# Side-chain changes in a minibinder against a CBS domain-containing protein

The starting design is a 63-residue helical minibinder modelled against a CBS domain-containing protein from Chloroflexota.

Target sequence: MIARDIMTHKVCTIRPEASAQEAAQLLDEKRISGLPVVNENGNIIGIITEADIISKVDREGLHVSDIMSHEIISVSEETPVSEIALLLTQRKIKRVPVVQDDKLVGIVSRADIVHAVAQGHLIIRPW

Starting design: SEREERERKLREMKKELFKEAQKFYKANMQHPAWKEGNKEFLGPFDKQEDSFMDKLVEYLKLQ

Predicted starting complex, target first:
Amino acid sequence: MIARDIMTHKVCTIRPEASAQEAAQLLDEKRISGLPVVNENGNIIGIITEADIISKVDREGLHVSDIMSHEIISVSEETPVSEIALLLTQRKIKRVPVVQDDKLVGIVSRADIVHAVAQGHLIIRPW
Amino acid sequence: SEREERERKLREMKKELFKEAQKFYKANMQHPAWKEGNKEFLGPFDKQEDSFMDKLVEYLKLQ
């Protein structure tokens, strides 16, 4: 079982031109801890988190691109779910973008993995 | 034998992972955010979520 089999296709994202305040509002409204930052072509260019906003946003005039993380931990559609589970646990993150050809195509969360296990789809593939 | 004991341990861990996953899923499946595609665990169980992931990784390493 690979990322494509369990990933969520409808991913809440934000543009780099958005304000830090817009990012904070969207995170709060959706009750999520981080957002992929995508350009107009659907390419993932960063991640913005609540922690980024709290630590770096001081006032009006800052854009998402000014405070986002440029280091993007991601997986491909073909990445085994066992490898994704290890990645999420080792990096202490709740979800990871699925990227194909620099485009954001989905997201895999701990909840997606729990859902797959709950349906009897436990992935048993070492390496 | 060691092989038989490992296989028995793996079967027991798989059963517990399955039961625990069903418990979390049932607790969260009614929540709107679960259905909107940006799912995070939305319950009061962040610590239990971490425990589940640790157990799953332990199971995957023993295979």

All structures and binding effects described here are inferred by computation, and none is measured.

Binder helix 1 lays F18, A21, Q22, F24 and Y25 along the target stretch from V114 to G120. Helix 3 sets F52 against target V114 and V117, and M53, V57 and L60 along the target helix spanning S82 to T89. Binder K39, E40, D46 and D50 form salt bridges with target D112, R95, K94 and R110, respectively. Each trial modifies the best design so far, initially this one, and is compared with it.

## Trial 1: Y25L

Binder Y25, in helix 1, rests against target H115 and A118. The modelled interface after Y25L is plausibly as stable as before, and the change is not kept. Leucine reaches the same residues, suggesting that this contact requires neither the ring nor its hydroxyl.

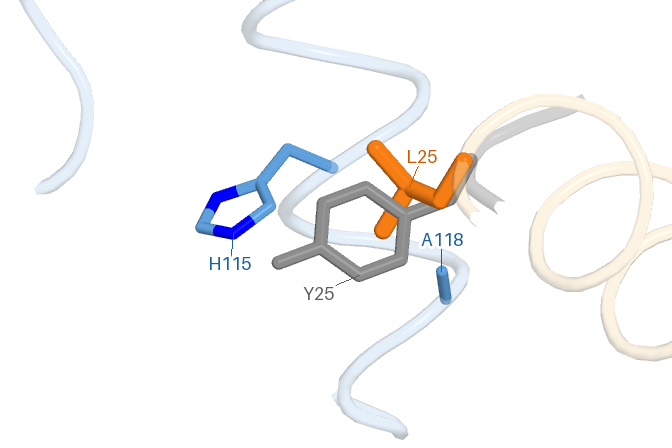
Y25L beside target H115 and A118, with the old side chain in gray, the new one in orange and target residues in blue. Dashes in these pictures mark polar contacts in a single prediction; some don't hold up in repeat predictions, and the text doesn't count them.

## Trial 2: A21V

Binder A21, in helix 1, sits against target V117 and A118. If A21V is made, binding is predicted to be poorer, so alanine stays. The variant cannot be placed reliably on the target, leaving its contacts unknown. A branched side chain may crowd a space suited to a methyl group.

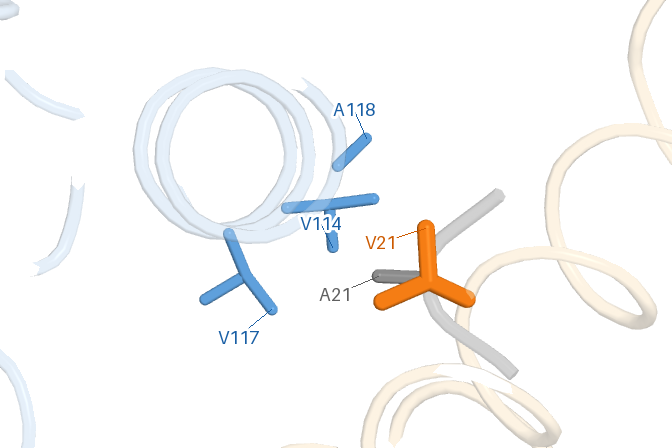
A21V with target V114, V117 and A118.

## Trial 3: L17M+A21V+K39N

In binder helix 1, L17 grazes target V117, and A21 meets V117 and A118. Loop residue K39 pairs with target D112 and hydrogen-bonds through its backbone to S109. Predicted affinity for L17M+A21V+K39N is compromised, and the set is dropped. No dependable bound arrangement emerges. A21V is unfavorable alone and could account for the result, but the other changes may contribute.

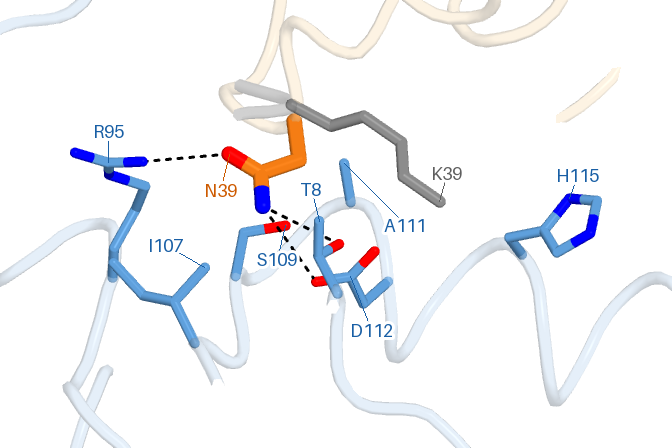
K39N near target S109, A111, D112 and H115.

## Trial 4: H31Y

Binder H31 lies in a loop and only brushes target R31. The interface after H31Y is expected to be about as stable as before, and histidine is retained. Tyrosine finds no lasting partner on the target, which may explain its small effect. Binder D46 and E49 gain salt bridges with target R110, without evident benefit.

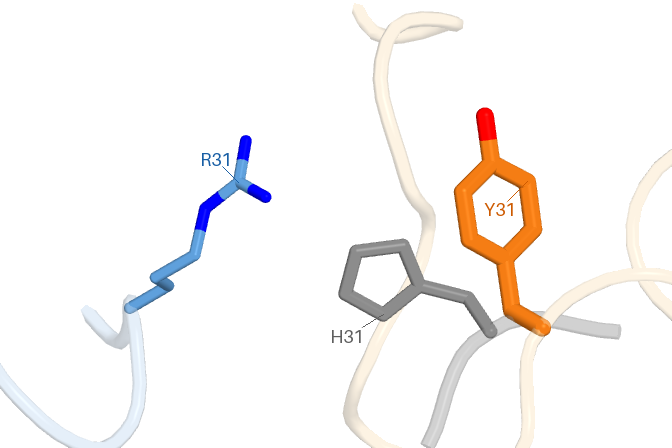
H31Y beside target R31.

## Trial 5: W34F

Binder W34, in helix 2, contacts target A111 and H115. If W34F is made, computed binding is comparable, and the change is not carried forward. Phenylalanine keeps H115 but loses A111, so the extra reach of tryptophan appears dispensable. Elsewhere, binder N38 gains a hydrogen bond to the backbone of target K30.

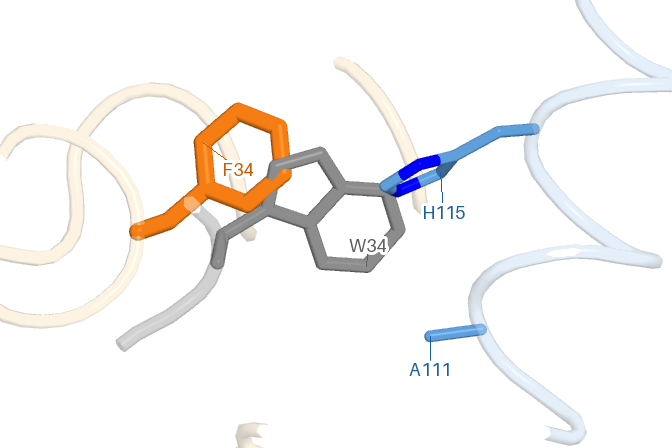
W34F with target A111 and H115.

## Trial 6: G37K+N38W+Y59I

Binder loop residues G37 and N38 lightly touch target T8 and I32, respectively, while Y59 in helix 3 has no persistent contact. Predicted affinity for G37K+N38W+Y59I is essentially unaltered, and the set is not kept.

The binder shifts, with W38 meeting target A111 and L56 meeting target L122, while E40 stops packing against target R95. Neither K37 nor I59 engages the target steadily. The gains and losses may offset one another.

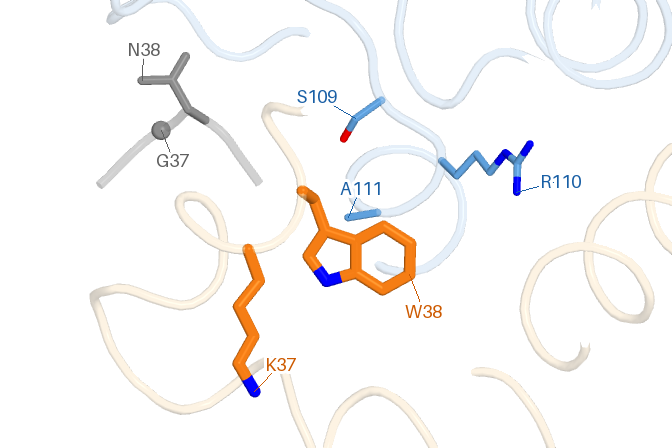
N38W and G37K with target S109, R110 and A111, the old binder superposed on the new placement.

## Trial 7: Y25F+F52W+Y59F

Binder Y25 contacts target H115 and A118, F52 lies against target V114 and V117, and Y59 has no regular partner. The modelled interface after Y25F+F52W+Y59F is about as stable as before, so the starting design stands.

F25 preserves the tyrosine's contacts, W52 extends to target I113, and F59 remains unengaged. Binder V57 gains target A85, while F18 loses target G120. Position 52 seems to accept a larger ring, with no net advantage in this combination.

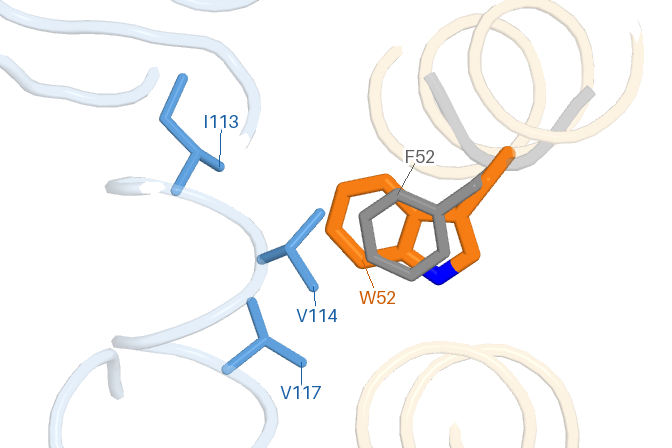
F52W against target I113, V114 and V117.

## Trial 8: E49L

Binder E49, in helix 3, lies against target R110 without forming a salt bridge. If E49L is made, binding is predicted to be far better, and the variant becomes the best design so far.

Leucine keeps the R110 contact. Binder D46 gains a salt bridge with that arginine, F41 meets target R31, and Q63 hydrogen-bonds to the backbone of target R125. Leucine plausibly covers the arginine's hydrocarbon stem without the cost of burying a carboxylate, leaving its charged tip to binder D46 and D50. The D46 bridge also appears with H31Y, so it is unlikely to explain the gain alone.

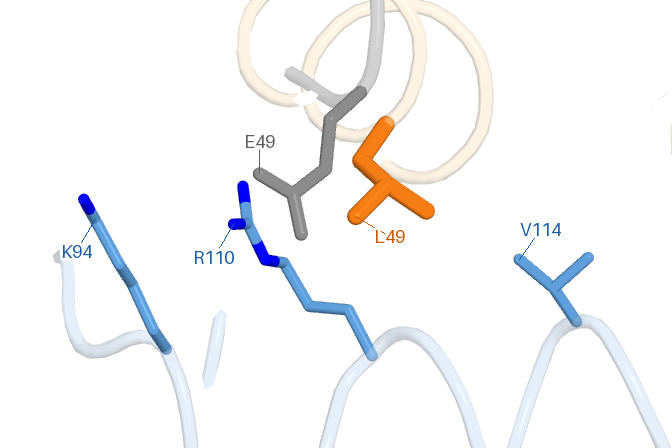
E49L with target K94, R110 and V114.

## Trial 9: A21F

The small binder A21, facing target V117 and A118, is replaced by an aromatic residue. Predicted affinity for A21F is severely compromised, and alanine stays. The ring additionally reaches target V114 and I124, but the binder moves: F18 loses target G120, Q22 loses A118, and K14 leaves L122 for I124 and R125. The added bulk probably pushes helix 1 out of its close fit.

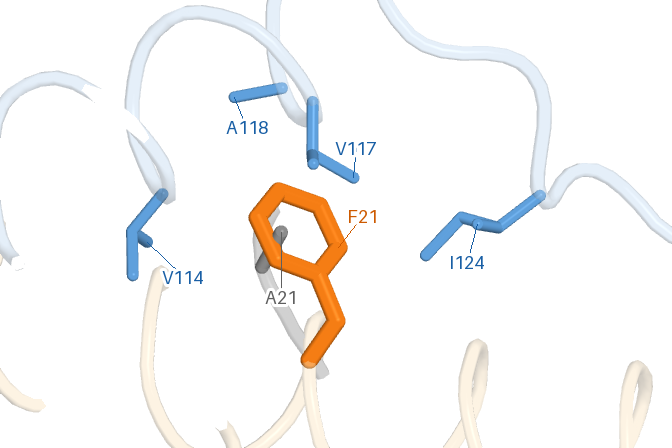
A21F among target V114, V117, A118 and I124.

## Trial 10: F24L+K39R+F41A

In the best design so far, F24 in binder helix 1 contacts target V114. In the loop, F41 contacts target R31, and K39 no longer has a steady partner. The modelled interface after F24L+K39R+F41A is plausibly more stable, and all three changes are carried forward.

L24 and A41 keep their predecessors' partners, R39 skims target A111 and H115, and binder K14 loses target L122. Large rings seem unnecessary at 24 and 41, but the contacts do not explain the gain, and no single change can be credited.

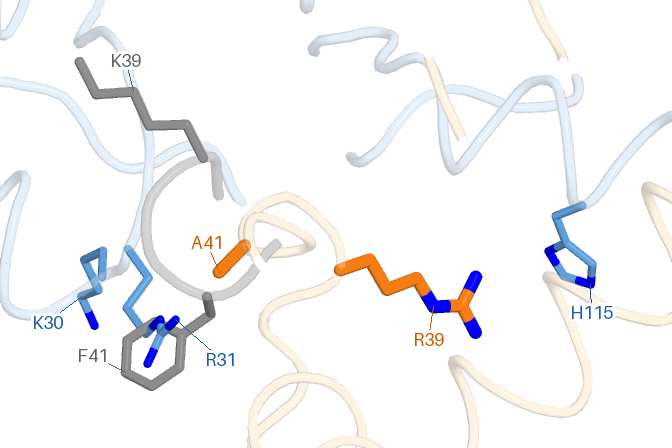
K39R and F41A with target K30, R31 and H115, the old binder superposed on the new placement.

## Trial 11: A21E

This change puts a carboxylate where binder A21 meets target V117 and A118. If A21E is made, binding is expected to be far poorer, and the change is discarded. Glutamate touches the same residues, but binder F18 and Q22 lose target A118, and A41 loses target R31. Together with valine and phenylalanine, this points to a size limit, here probably compounded by placing a charge on a nonpolar surface.

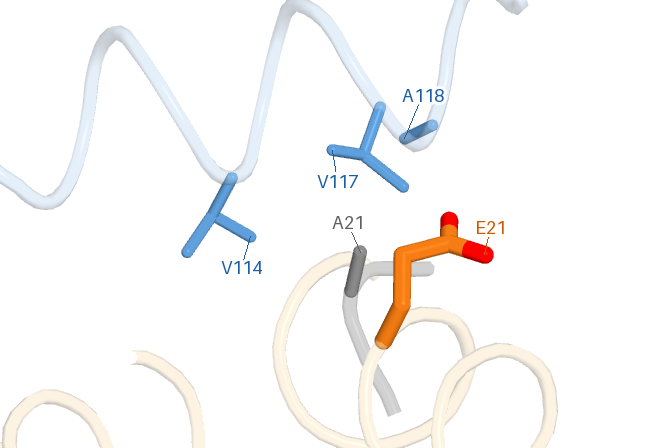
A21E with target V114, V117 and A118.

## Trial 12: M53Y

Binder M53, in helix 3, nestles among target A85, L88, R110 and I113. Computed affinity for M53Y is strongly compromised, so methionine stays.

Tyrosine keeps these neighbors and hydrogen-bonds to the backbone of A85, and the binder loop gains contacts with target K30 and S33. However, binder D46 loses its salt bridges with target K94 and R110, and L56 loses target I123. The rigid ring may fit only by disturbing the rest of helix 3.

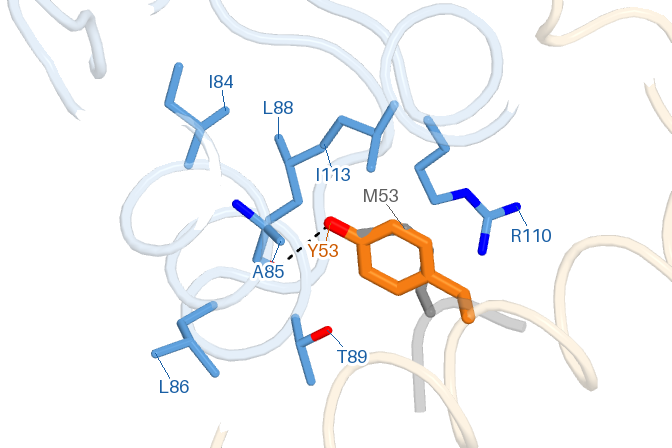
M53Y among target A85, L88, R110 and I113.

## Trial 13: D46L

Binder D46, in helix 3, forms salt bridges with target K94 and R110, and its backbone hydrogen-bonds to R110. The interface after D46L is predicted to be less stable, and aspartate is retained. Leucine only grazes R110, while binder M53, L56 and L60 lose target L88, I123 and I124, respectively. Unlike nearby position 49, this site appears to depend on charge pairing.

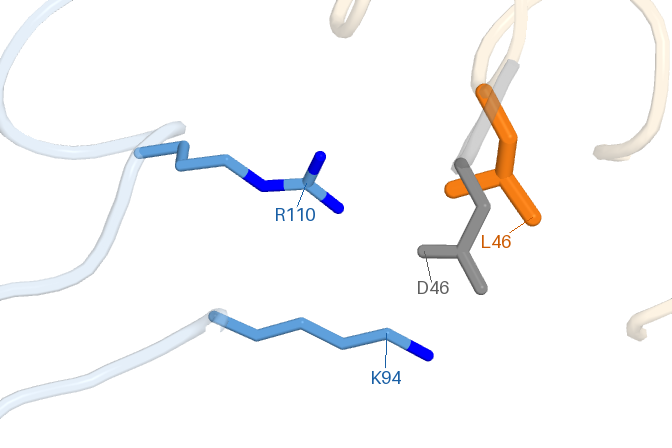
D46L beside target K94 and R110.

## Trial 14: M53R

Binder M53, surrounded by target A85, L88, R110 and I113, is exchanged for a longer, positive side chain. If M53R is made, predicted binding is much poorer, and the change is dropped. Arginine keeps L88 and hydrogen-bonds to target T89, but gives up A85, R110 and I113. Repulsion from R110 may contribute. As with tyrosine, a new hydrogen bond seems a poor substitute for methionine's flexible, nonpolar fit.

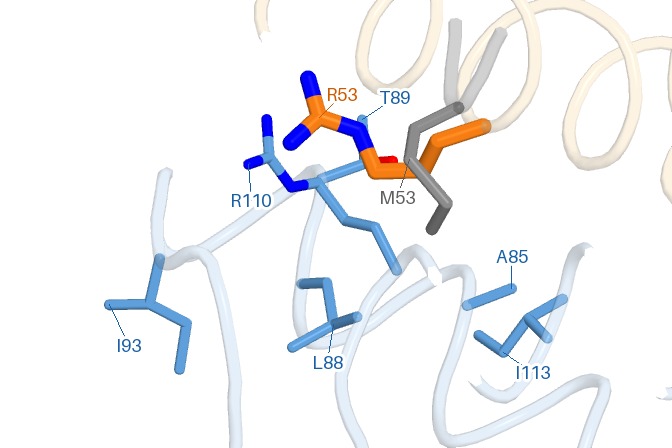
M53R with target A85, L88, T89, R110 and I113.

## Trial 15: L24H+Y25R+L60K

Binder L24 contacts target V114, and Y25 lies on target H115 and A118, hydrogen-bonding to the histidine. In helix 3, L60 meets target S82, I123 and I124. Predicted affinity for L24H+Y25R+L60K is heavily compromised, and the set is not kept.

H24 and R25 retain the earlier contacts, whereas K60 keeps S82 but trades the isoleucines for target W127. Binder M53 loses target L88, and Q63 loses a backbone hydrogen bond to target R125. Polar groups on largely nonpolar surfaces are a likely cause, although the individual effects cannot be separated.

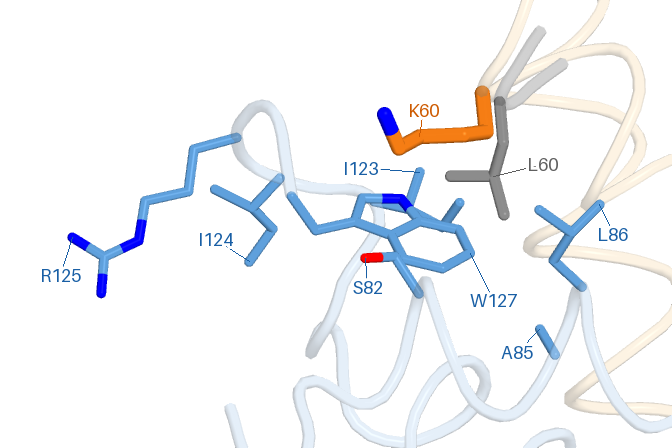
L60K near target S82, I123, I124 and W127.

## Trial 16: A41S+G43E+Y59V

Binder A41 contacts target R31. In helix 3, G43 has no lasting partner and Y59 just reaches target I123. The computed interface after A41S+G43E+Y59V is plausibly as stable as before, and the changes are not adopted. Each new residue behaves much like the old one, while contacts elsewhere are both gained and lost. These positions appear peripheral and fairly tolerant.

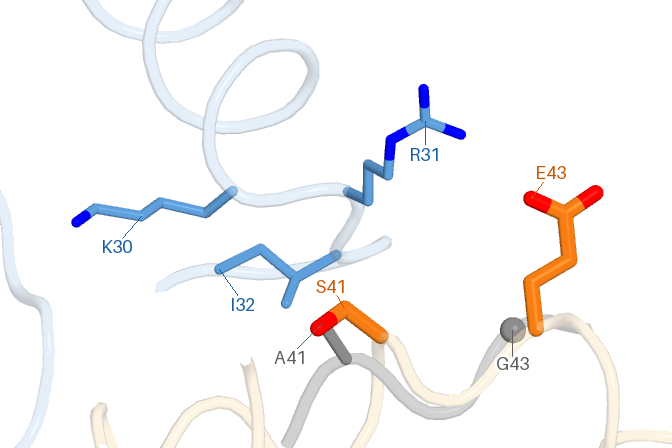
A41S and G43E with target K30, R31 and I32.

## Trial 17: R39Q

Binder loop residue R39 makes only glancing contact with target A111 and H115. If R39Q is made, binding is expected to be comparable, and arginine remains. Glutamine hydrogen-bonds to target S109 and rests on A111. Among other adjustments, binder W34 gains target V114 and L60 loses target I124. A positive charge at 39 therefore seems optional.

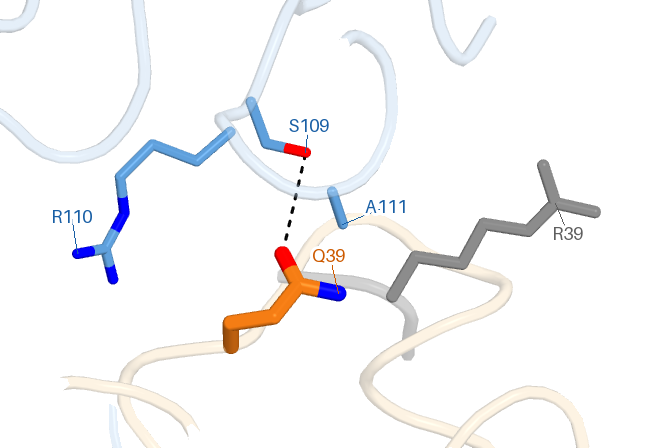
R39Q with target S109, R110 and A111, the old binder superposed on the new placement.

## Trial 18: N28M

Binder N28, in helix 1, makes no sustained contact with the target. Predicted affinity for N28M is improved, and the change is kept. Methionine reaches target A111 and V114, and binder K14 regains target L122. The longer, nonpolar side chain probably extends the hydrophobic patch beside binder L24 onto surface that asparagine leaves uncovered.

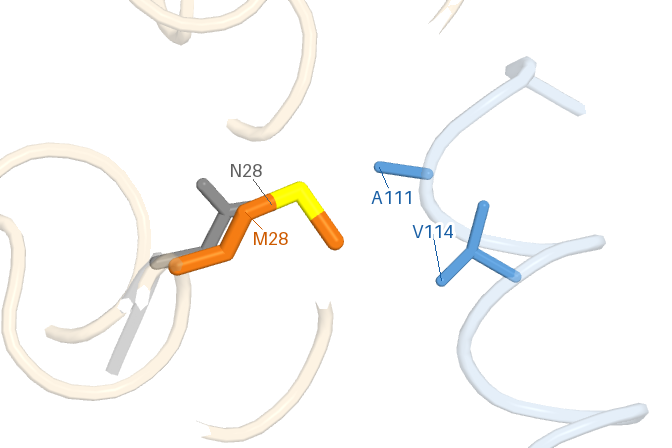
N28M against target A111 and V114.

## The design with F24L+N28M+K39R+F41A+E49L

Best design overall: SEREERERKLREMKKELFKEAQKLYKAMMQHPAWKEGNREALGPFDKQLDSFMDKLVEYLKLQ

This design combines the changes from trials 8, 10 and 18. It is predicted to bind far better than the starting design, and its interface is modelled with confidence. In this complex, binder R39 forms a salt bridge with target D112.

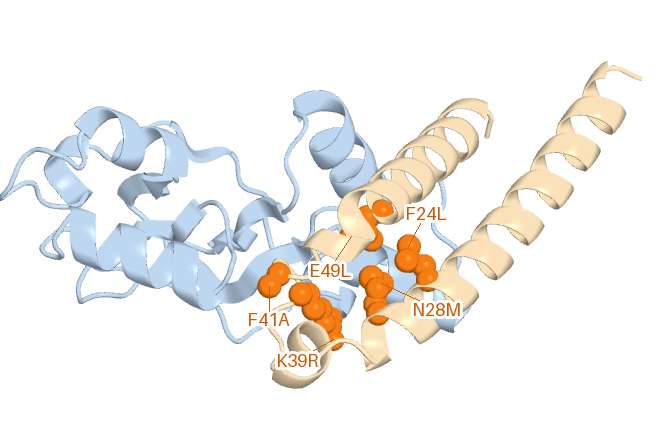
The whole final complex, with the target in pale blue, the binder in pale orange and side chains that differ from the start as orange spheres.

## What the predictions favor against this target

The predictions favor closely fitted nonpolar side chains bordered by acidic ones. On binder helix 1, this means alanine at 21 against target V117 and A118, hydrophobic residues at 24 and 25, and methionine at 28 reaching target A111 and V114.

On helix 3, they favor leucine at 49 against target R110, with aspartate at 46 pairing with target K94 and R110. Methionine suits position 53, among target A85, L88 and I113, and either phenylalanine or tryptophan appears acceptable at 52. Binder D50, V57 and L60 complete this face, although none is varied alone. Positions 31, 34, 37 to 39, 41, 43 and 59 appear more permissive.

The changes to avoid are larger residues at 21, tyrosine or arginine at 53, loss of the acid at 46, and polar or charged replacements made together at 24, 25 and 60. In these models, an extra contact or hydrogen bond is of little value when it disturbs the fit of either long helix.